Reading an antibody interface on the molybdopterin synthase sulfur carrier subunit

The surface this antibody Fv covers is a patch of mostly hydrophobic strand residues, bordered by loops carrying aromatic, polar and acidic side chains. It belongs to the molybdopterin synthase sulfur carrier subunit from Planctomycetia.

Target sequence: MTLTVLLFARAKELVQRDAVSVILPPSATVGDLRSRLAAEFPQLSSLLGVCVIAVNHDFADDSRGLLPSDEIAVIPPVSGG

Starting design: VH: QVQLQESGPGLVKPSETLSLTCTVSGFSVTDYNLHWVRQAPGKGLEWLGVIEGGESTDYNTPFTSRLTISVDTSKNQFSLKLSSVTAADTAVYYCARTEFFALDHWGQGTLVTVSS VL: EIVLTQSPDFQSVTPKEKVTITCRASQSVYGLLHWYQQKPDQSPKLLIKHASTLVSGIPSRFSGSGSGTDFTLTINSLEAEDAATYYCQQGIHKPLTFGQGTKLEIK

Backbone model:
């Protein structure tokens, strides 16, 4: 399945894009997405460990299963500005 | 082209069930998160709930006991049922789609009046 | 629940003036703040998504800025057709919530 992932703050700066697309197997989890993003965008790898991933208007843990219809954002921690 | 269109009765009696259908075109009801939003006359916008991927539902807290959102994939439609209505439920009802967390397409809205 | 407070509630404006509308969130919504225009008897129309991204087909006189809790919609040179009610909306946490609205009228 192809997932489009929104990037904000430092993640957006490191990739120089508002969004990226990744391909994952069916039944992939948020943890699989985190690993795939780190592999495809090595500049994100250290940041991704401290990001929260939002799925469909909720923050999700790494065990959450993903669907092709899911709306996904990578949200780095905010350090006051 | 992406379109959403609400349909249903414009008048509902108190204590009965308000029932609306949203017919969508240009996309499948299972491919997007689909929402109901309402607006009382002269008032602001109130989110009612969502059906996600055509299966998972979440409702705004005041409506959890009265609201059902469902999908009919064969007709490419999703529906709202609000039970035990009162005059406070008089509003324009919108169906809408999110893409990347924003409500990017809205139906035209349908006024439902709750009156004896 | 995240409360969005818009300012002002109402503004009467002259064409070609710059208009600024603010939206303050009760907690961080990060960059997931959106702006809608609603004209009388019409459905809301998405203008700005993700705080600052102008939606295709929306005139460039509209812009958005902000992050976290404080956001601004700007109309750089108001036109008569911009008379409407404007709503901010957050999409980060359920329930989805809207600001109370800002009504702009033409003098």
């Amino acid at each position: 399945m192809t997932l489009t992932v929104l990037l904000f703050a430092r993640a957006k700066e490191l990739v120089q894009r508002d969004a990226v697309s990744v391909i994952l197997p069916p039944s992939a989890t948020v943890g699989d997405l985190r690993s795939r993003l780190a592999a495809e965008f090595p500049q994100l790898s250290s940041l991704l460990g401290v990001c929260v991933i939002a799925v469909n208007h909720d923050f999700a843990d790494d065990s959450r299963g993903l669907l092709p219809s899911d709306e996904i954002a990578v949200i780095p921690p905010v350090s006051g500005g | 082209q992406v379109q959403l269109q609400e349909s249903g009765p414009g008048l509902v009696k108190p204590s009965e069930t308000l029932s609306l259908t949203c017919t969508v075109s240009g996309f499948s009801v299972t491919d997007y998160n689909l929402h109901w939003v309402r607006q009382a006359p002269g008032k602001g916008l109130e989110w009612l709930g969502v059906i996600e991927g055509g299966e998972s539902t979440d409702y705004n807290t005041p409506f959890t006991s009265r609201l059902t959102i469902s999908v009919d994939t064969s007709k490419n439609q999703f529906s709202l049922k609000l039970s035990s209505v009162t005059a406070a439920d008089t509003a324009v009802y919108y169906c809408a789609r999110t893409e990347f967390f924003a409500l990017d397409h809205w139906g035209q809205g349908t006024l439902v009046t709750v009156s004896s | 629940e995240i409360v969005l407070t818009q300012s002002p509630d109402f503004q009467s404006v002259t064409p070609k003036e710059k208009v600024t509308i603010t939206c303050r969130a009760s907690q961080s919504v990060y960059g997931l703040l959106h702006w809608y225009q609603q004209k009388p008897d019409q459905s809301p129309k998405l203008l700005i998504k993700h705080a600052s991204t102008l939606v295709s087909g929306i005139p460039s006189r509209f812009s958005g800025s902000g992050s976290g809790t404080d956001f601004t919609l700007t109309i750089n040179s108001l036109e008569a057709e911009d008379a409407a009610t404007y709503y901010c909306q957050q999409g980060i946490h359920k329930p989805l919530t809207f600001g109370q609205g800002t009504k702009l009228e033409i003098k």

Every structure and binding change described here comes from computation, and none is measured. Residues are numbered sequentially along each chain, not by an antibody scheme.

At the start, heavy-chain F101 lies against target L6, A54, H57, E71, I72 and A73. Heavy-chain N33 hydrogen-bonds to target N56 and E71, while the light chain covers target F8 and the loop from H57 to F59. Each variant is compared with the working design, meaning the best so far.

Q: Is the light-chain L96R variant predicted to be better, worse or tied?

A: Tied. The leucine rests against target H57, whereas arginine only grazes target N56, H57 and E71, and heavy-chain F101 loses contact with target A54. The contacts do not explain why these losses cost so little. Leucine stays.

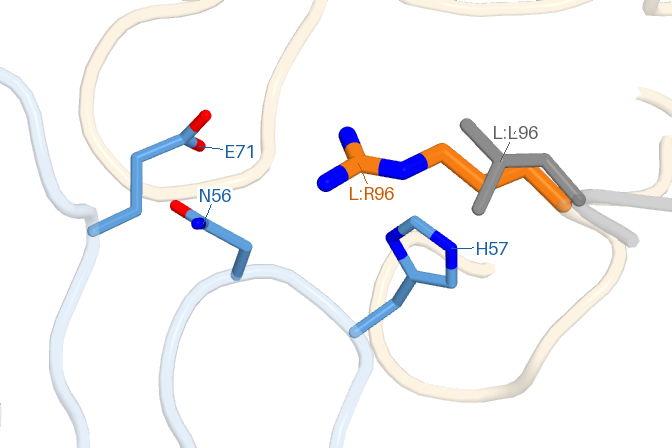
Light-chain L96R beside target N56, H57 and E71, with the old side chain gray, the new one orange and target residues blue. Throughout, dashed lines are the polar contacts of just the one model drawn; the description keeps to bonds found in a majority of the models.

Q: Is heavy-chain F100S harmful or helpful to predicted binding?

A: Helpful, apparently, and it enters the working design. This CDR-H3 phenylalanine touches target T4 and L6 and makes a backbone hydrogen bond to E71. Serine keeps only the L6 contact, while light-chain K94 gains a hydrogen bond to the backbone of target N56. Removing a rigid ring may let the interface settle more comfortably.

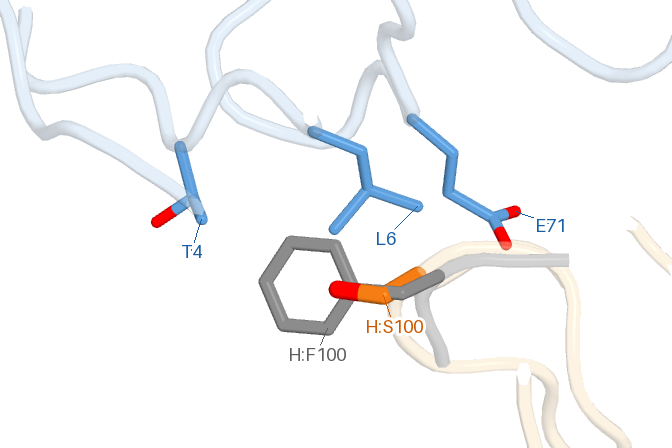
Heavy-chain F100S with target T4, L6 and E71.

Q: Weaker or stronger in prediction: the binder with light-chain L32W?

A: Far weaker, so leucine stays. This CDR-L1 residue sits against target F8, and with tryptophan the complex cannot be placed reliably. The large ring may not fit, though no trustworthy structure shows this.

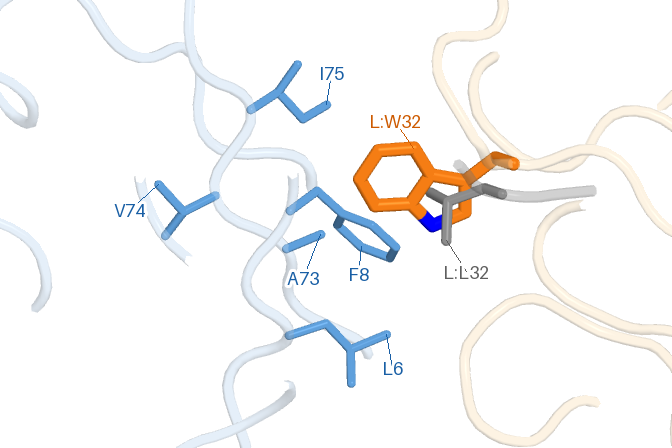
Light-chain L32W with target L6, F8, A73, V74 and I75.

Q: Better, worse or a tie: what is the prediction for light-chain H50Y?

A: A tie, and histidine remains. Either ring at this CDR-L2 position leans on target L6, and the tyrosine hydroxyl finds no new partner.

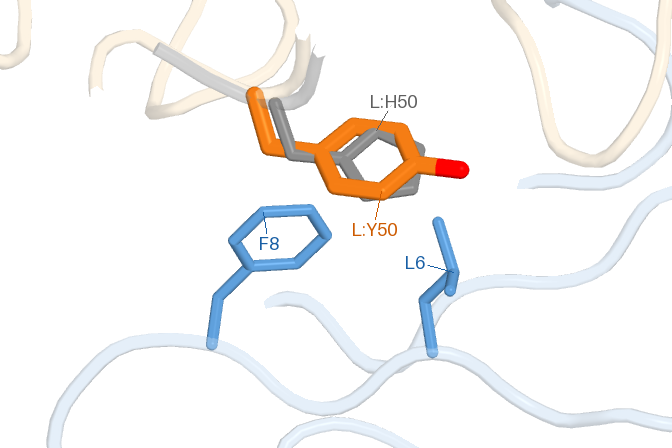
Light-chain H50Y near target L6 and F8.

Q: Is light-chain H93E expected to harm or help?

A: Neither, apparently. The CDR-L3 histidine lies against target F59. Glutamate gives that up and merely brushes target H57, while light-chain K94 adds contact with target D58, perhaps in compensation. The working design is unchanged.

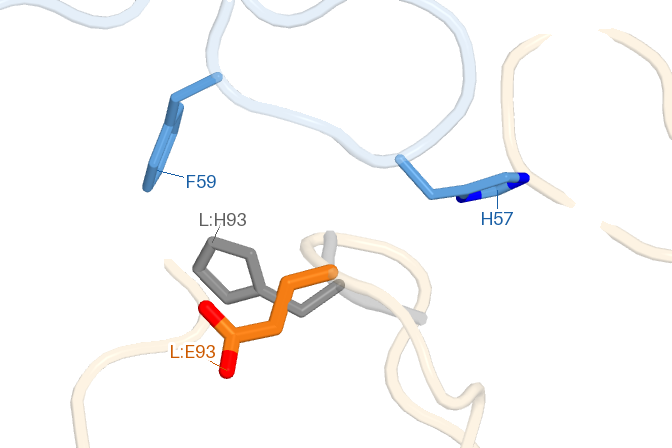
Light-chain H93E with target H57 and F59.

Q: Does heavy-chain S100G make modelled binding weaker or stronger?

A: Neither, so serine stays. Glycine trades the contact with target L6 for a backbone hydrogen bond to target E71. Elsewhere, light-chain H50 reaches target F8 and heavy-chain N33 loses its bond to E71. A side chain seems optional here.

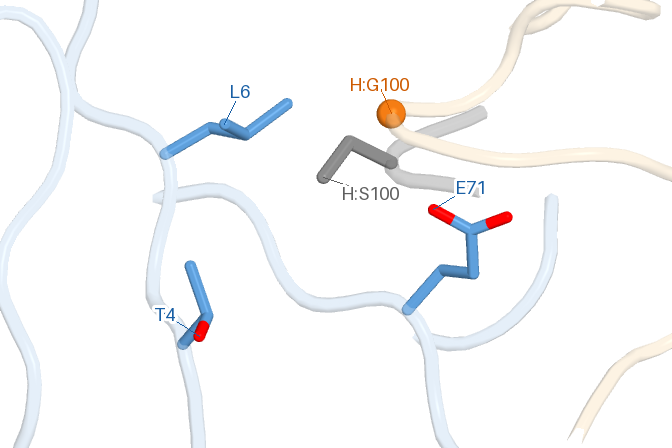
Heavy-chain S100G near target T4, L6 and E71.

Q: Which predicted tag suits light-chain L32K: better, worse or tie?

A: Worse, by a wide margin, and leucine is kept. Its contact with target F8 gives way to a complex of uncertain arrangement. Burying a charge beside that ring is plausibly costly, and together with tryptophan this suggests a need for a moderately sized hydrophobic residue.

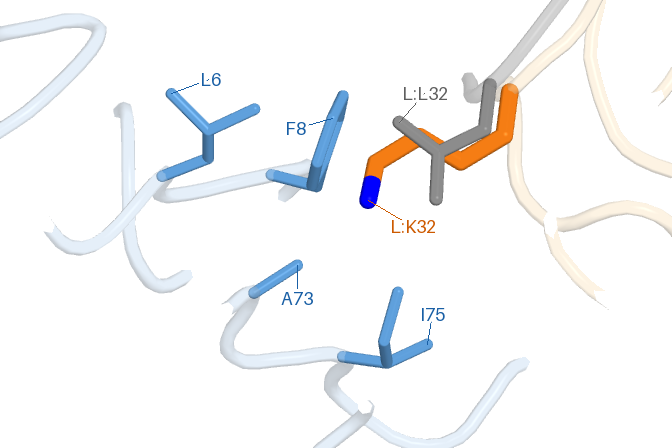
Light-chain L32K with target L6, F8, A73 and I75.

Q: Is light-chain L96F harmful or helpful in the prediction?

A: Harmful, apparently, so it is dropped. Both side chains meet target H57 from CDR-L3, but heavy-chain F101 loses target A54 and light-chain K94 loses its bond to the target N56 backbone. The stiff ring may displace its neighbours, outweighing any relief as heavy-chain D58 parts from the similarly charged target D58.

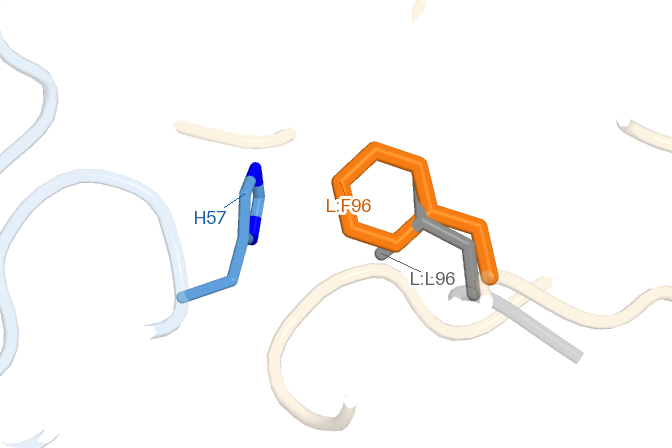
Light-chain L96F beside target H57.

Q: Weaker or stronger, as computed: the binder with light-chain K94D?

A: Weaker, and lysine stays. From CDR-L3 it forms a salt bridge with target D58 and hydrogen bonds to the backbones of target N56 and H57. Aspartate still touches H57 but loses these bonds, and heavy-chain F101 leaves target A54 and H57. New heavy-chain contacts with target N56 do not make up the difference. This acidic loop probably prefers a positive partner.

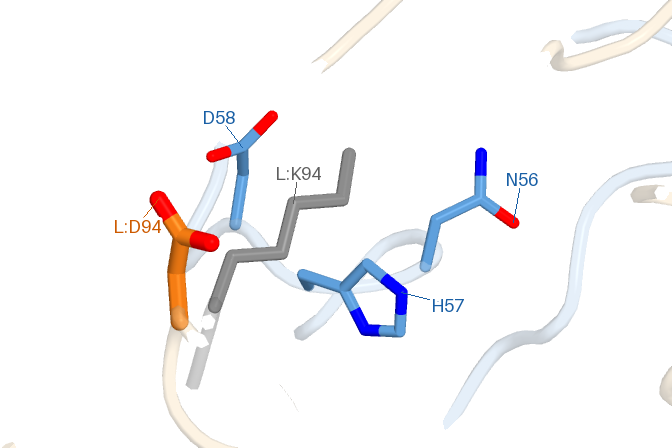
Light-chain K94D with target N56, H57 and D58.

Q: Does the heavy-chain E99N design compute as better, worse or tied?

A: Better, and it becomes the working design. Both CDR-H3 side chains only skim target E71, so direct contacts do not explain the gain. One possibility is that removing a negative charge near that glutamate eases repulsion, which acts without close contact.

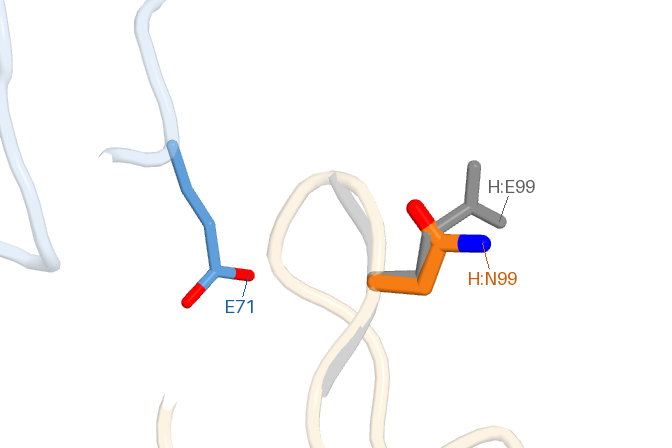
Heavy-chain E99N near target E71.

Q: With heavy-chain N99 in place, is light-chain L32W predicted to be harmful or helpful?

A: Very harmful, apparently. Replacing the leucine next to target F8 again leaves no dependable bound structure. The heavy-chain change does not rescue tryptophan, and leucine remains.

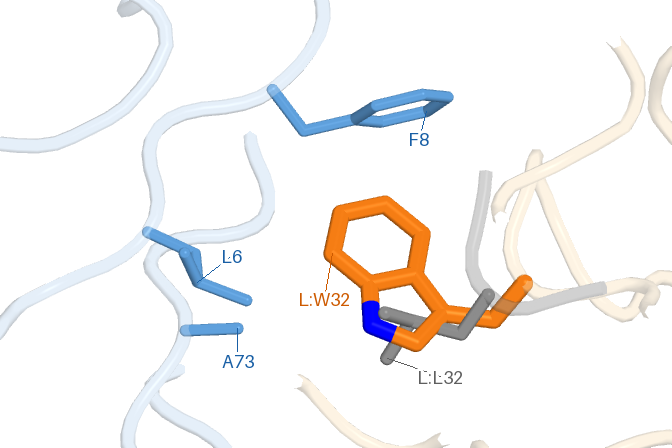
Light-chain L32W with target L6, F8 and A73.

Q: Is the binder with heavy-chain N33S expected to be weaker or stronger?

A: Much weaker, so asparagine stays. It hydrogen-bonds to target N56 and E71 from CDR-H1, whereas serine scarcely reaches N56. Serine is polar too, but seems too short to bridge these partners.

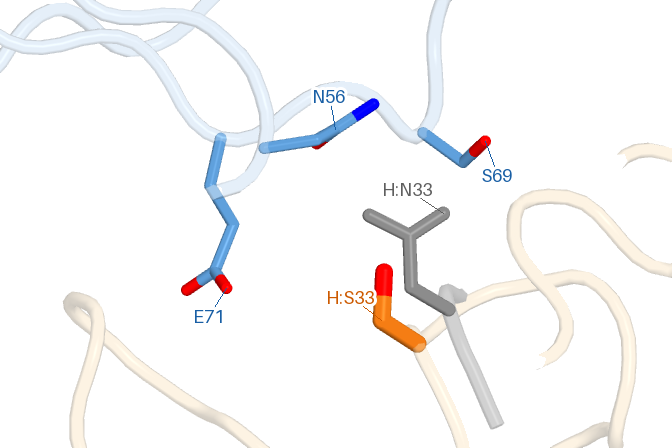
Heavy-chain N33S with target N56, S69 and E71.

Q: How would you tag the prediction for heavy-chain F101M: better, worse or tie?

A: Tie. Methionine loses target L6 but preserves the rest of this CDR-H3 residue's broad footprint, including the backbone hydrogen bond to target E71. Light-chain H50 also gains target F8. Hydrophobic bulk appears to matter more than aromaticity, and phenylalanine is carried forward.

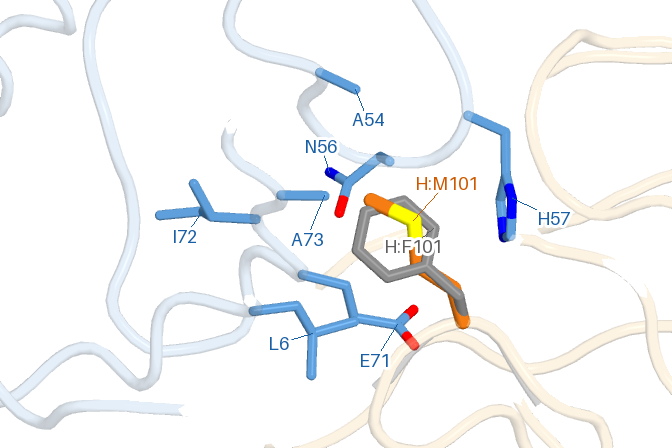
Heavy-chain F101M among target L6, A54, H57, E71, I72 and A73.

Q: Does heavy-chain S100R harm or help computed binding?

A: Neither, apparently, and serine stays. In the current working design, serine touches target L6 and bonds through its backbone to target E71. Arginine does the same, while light-chain H50 picks up target F8. Since a long, flexible residue is tolerated, phenylalanine's drawback may be shape more than size.

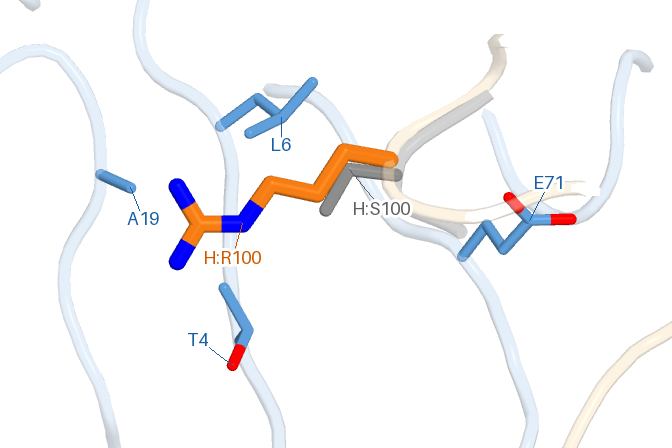
Heavy-chain S100R with target T4, L6, A19 and E71.

Q: Weaker or stronger in prediction: the binder with heavy-chain E52S?

A: Weaker, so glutamate is retained. It lies along target N56 from CDR-H2, a contact serine nearly loses. Heavy-chain F101 exchanges target A54 and H57 for N56, and light-chain K94 loses its N56 bond, although light-chain I92 gains target I75. The longer side chain may help hold this target loop in position.

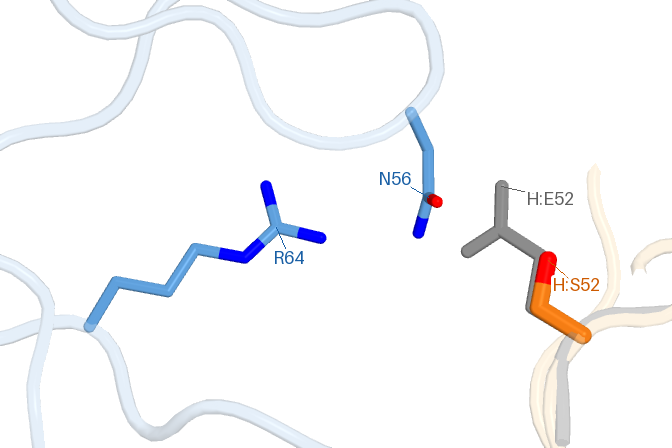
Heavy-chain E52S near target N56 and R64.

Q: Is the light-chain L96Y design modelled as better, worse or tied?

A: Worse, and leucine stays. Tyrosine keeps the contact with target H57 and adds a hydrogen bond to it, and heavy-chain E52 and D58 now bond to it too. However, heavy-chain S100 loses its backbone bond to target E71, and F101 loses target A54. As with phenylalanine, a ring here seems to disturb the surrounding fit, despite the added hydrogen bonds.

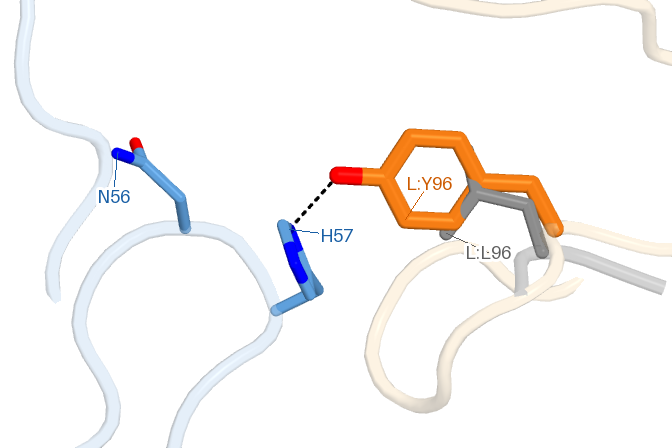
Light-chain L96Y with target N56 and H57.

Q: Is heavy-chain T98N harmful or helpful to predicted binding?

A: Neither, apparently. The CDR-H3 threonine hydrogen-bonds to target E71, while asparagine rests against E71 and bonds to target H57. Heavy-chain N33 loses its E71 bond and S100 leaves target L6, but light-chain H50 gains target F8. The exchanges seem to balance, and threonine stays.

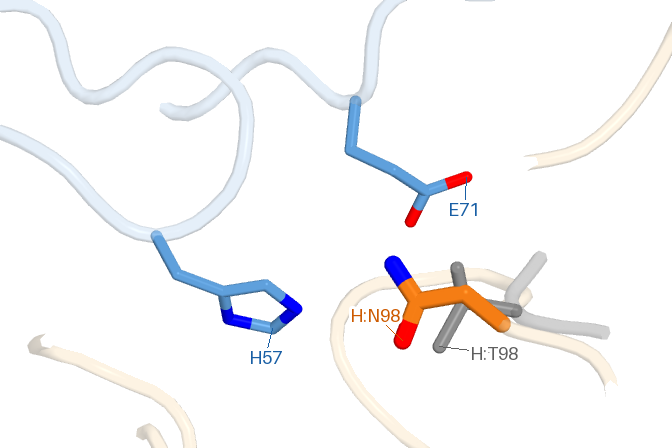
Heavy-chain T98N with target H57 and E71.

Q: Does light-chain G31E make the modelled binder weaker or stronger?

A: Stronger, and the substitution is kept. The CDR-L1 glycine hardly meets target F8. Glutamate lies against that ring, hydrogen-bonds to the backbone of target A9 and forms a salt bridge with K12 on a target helix. Light-chain H50 also gains F8. Glutamate's carbon stem and charged tip each appear to find a suitable partner.

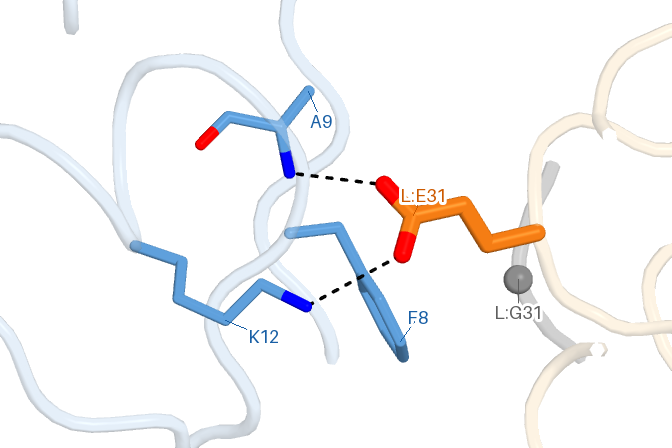
Light-chain G31E with target F8, A9 and K12.

The best design overall combines heavy-chain F100S and E99N with light-chain G31E. It is predicted to bind far better than the start, and its interface is modelled with confidence.

Final design: VH: QVQLQESGPGLVKPSETLSLTCTVSGFSVTDYNLHWVRQAPGKGLEWLGVIEGGESTDYNTPFTSRLTISVDTSKNQFSLKLSSVTAADTAVYYCARTNSFALDHWGQGTLVTVSS VL: EIVLTQSPDFQSVTPKEKVTITCRASQSVYELLHWYQQKPDQSPKLLIKHASTLVSGIPSRFSGSGSGTDFTLTINSLEAEDAATYYCQQGIHKPLTFGQGTKLEIK

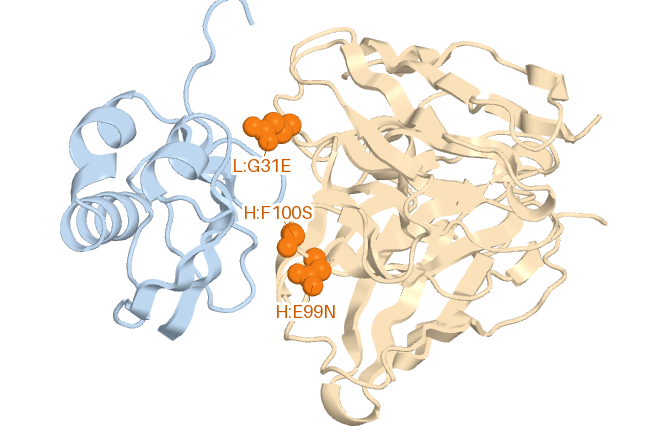
The whole final complex, with the target pale blue, the binder pale orange and side chains that differ from the start as orange spheres.

Against this target, the predictions favor a large hydrophobic residue at heavy-chain 101, either phenylalanine or methionine, and leucines at light-chain 32 and 96, facing target F8 and H57 respectively. Around these, they favor polar side chains with enough reach: heavy-chain N33 for target N56 and E71, heavy-chain E52 for target N56, light-chain K94 for target D58, and light-chain E31 for target A9 and K12. They also prefer neutral asparagine to glutamate at heavy-chain 99, and serine at heavy-chain 100, where glycine and arginine do about as well.

The predictions argue most strongly against tryptophan or lysine at light-chain 32 and against shortening heavy-chain N33 to serine. They also disfavor serine at heavy-chain 52, charge reversal at light-chain 94, phenylalanine at heavy-chain 100 and aromatic rings at light-chain 96, even when such a ring brings new hydrogen bonds.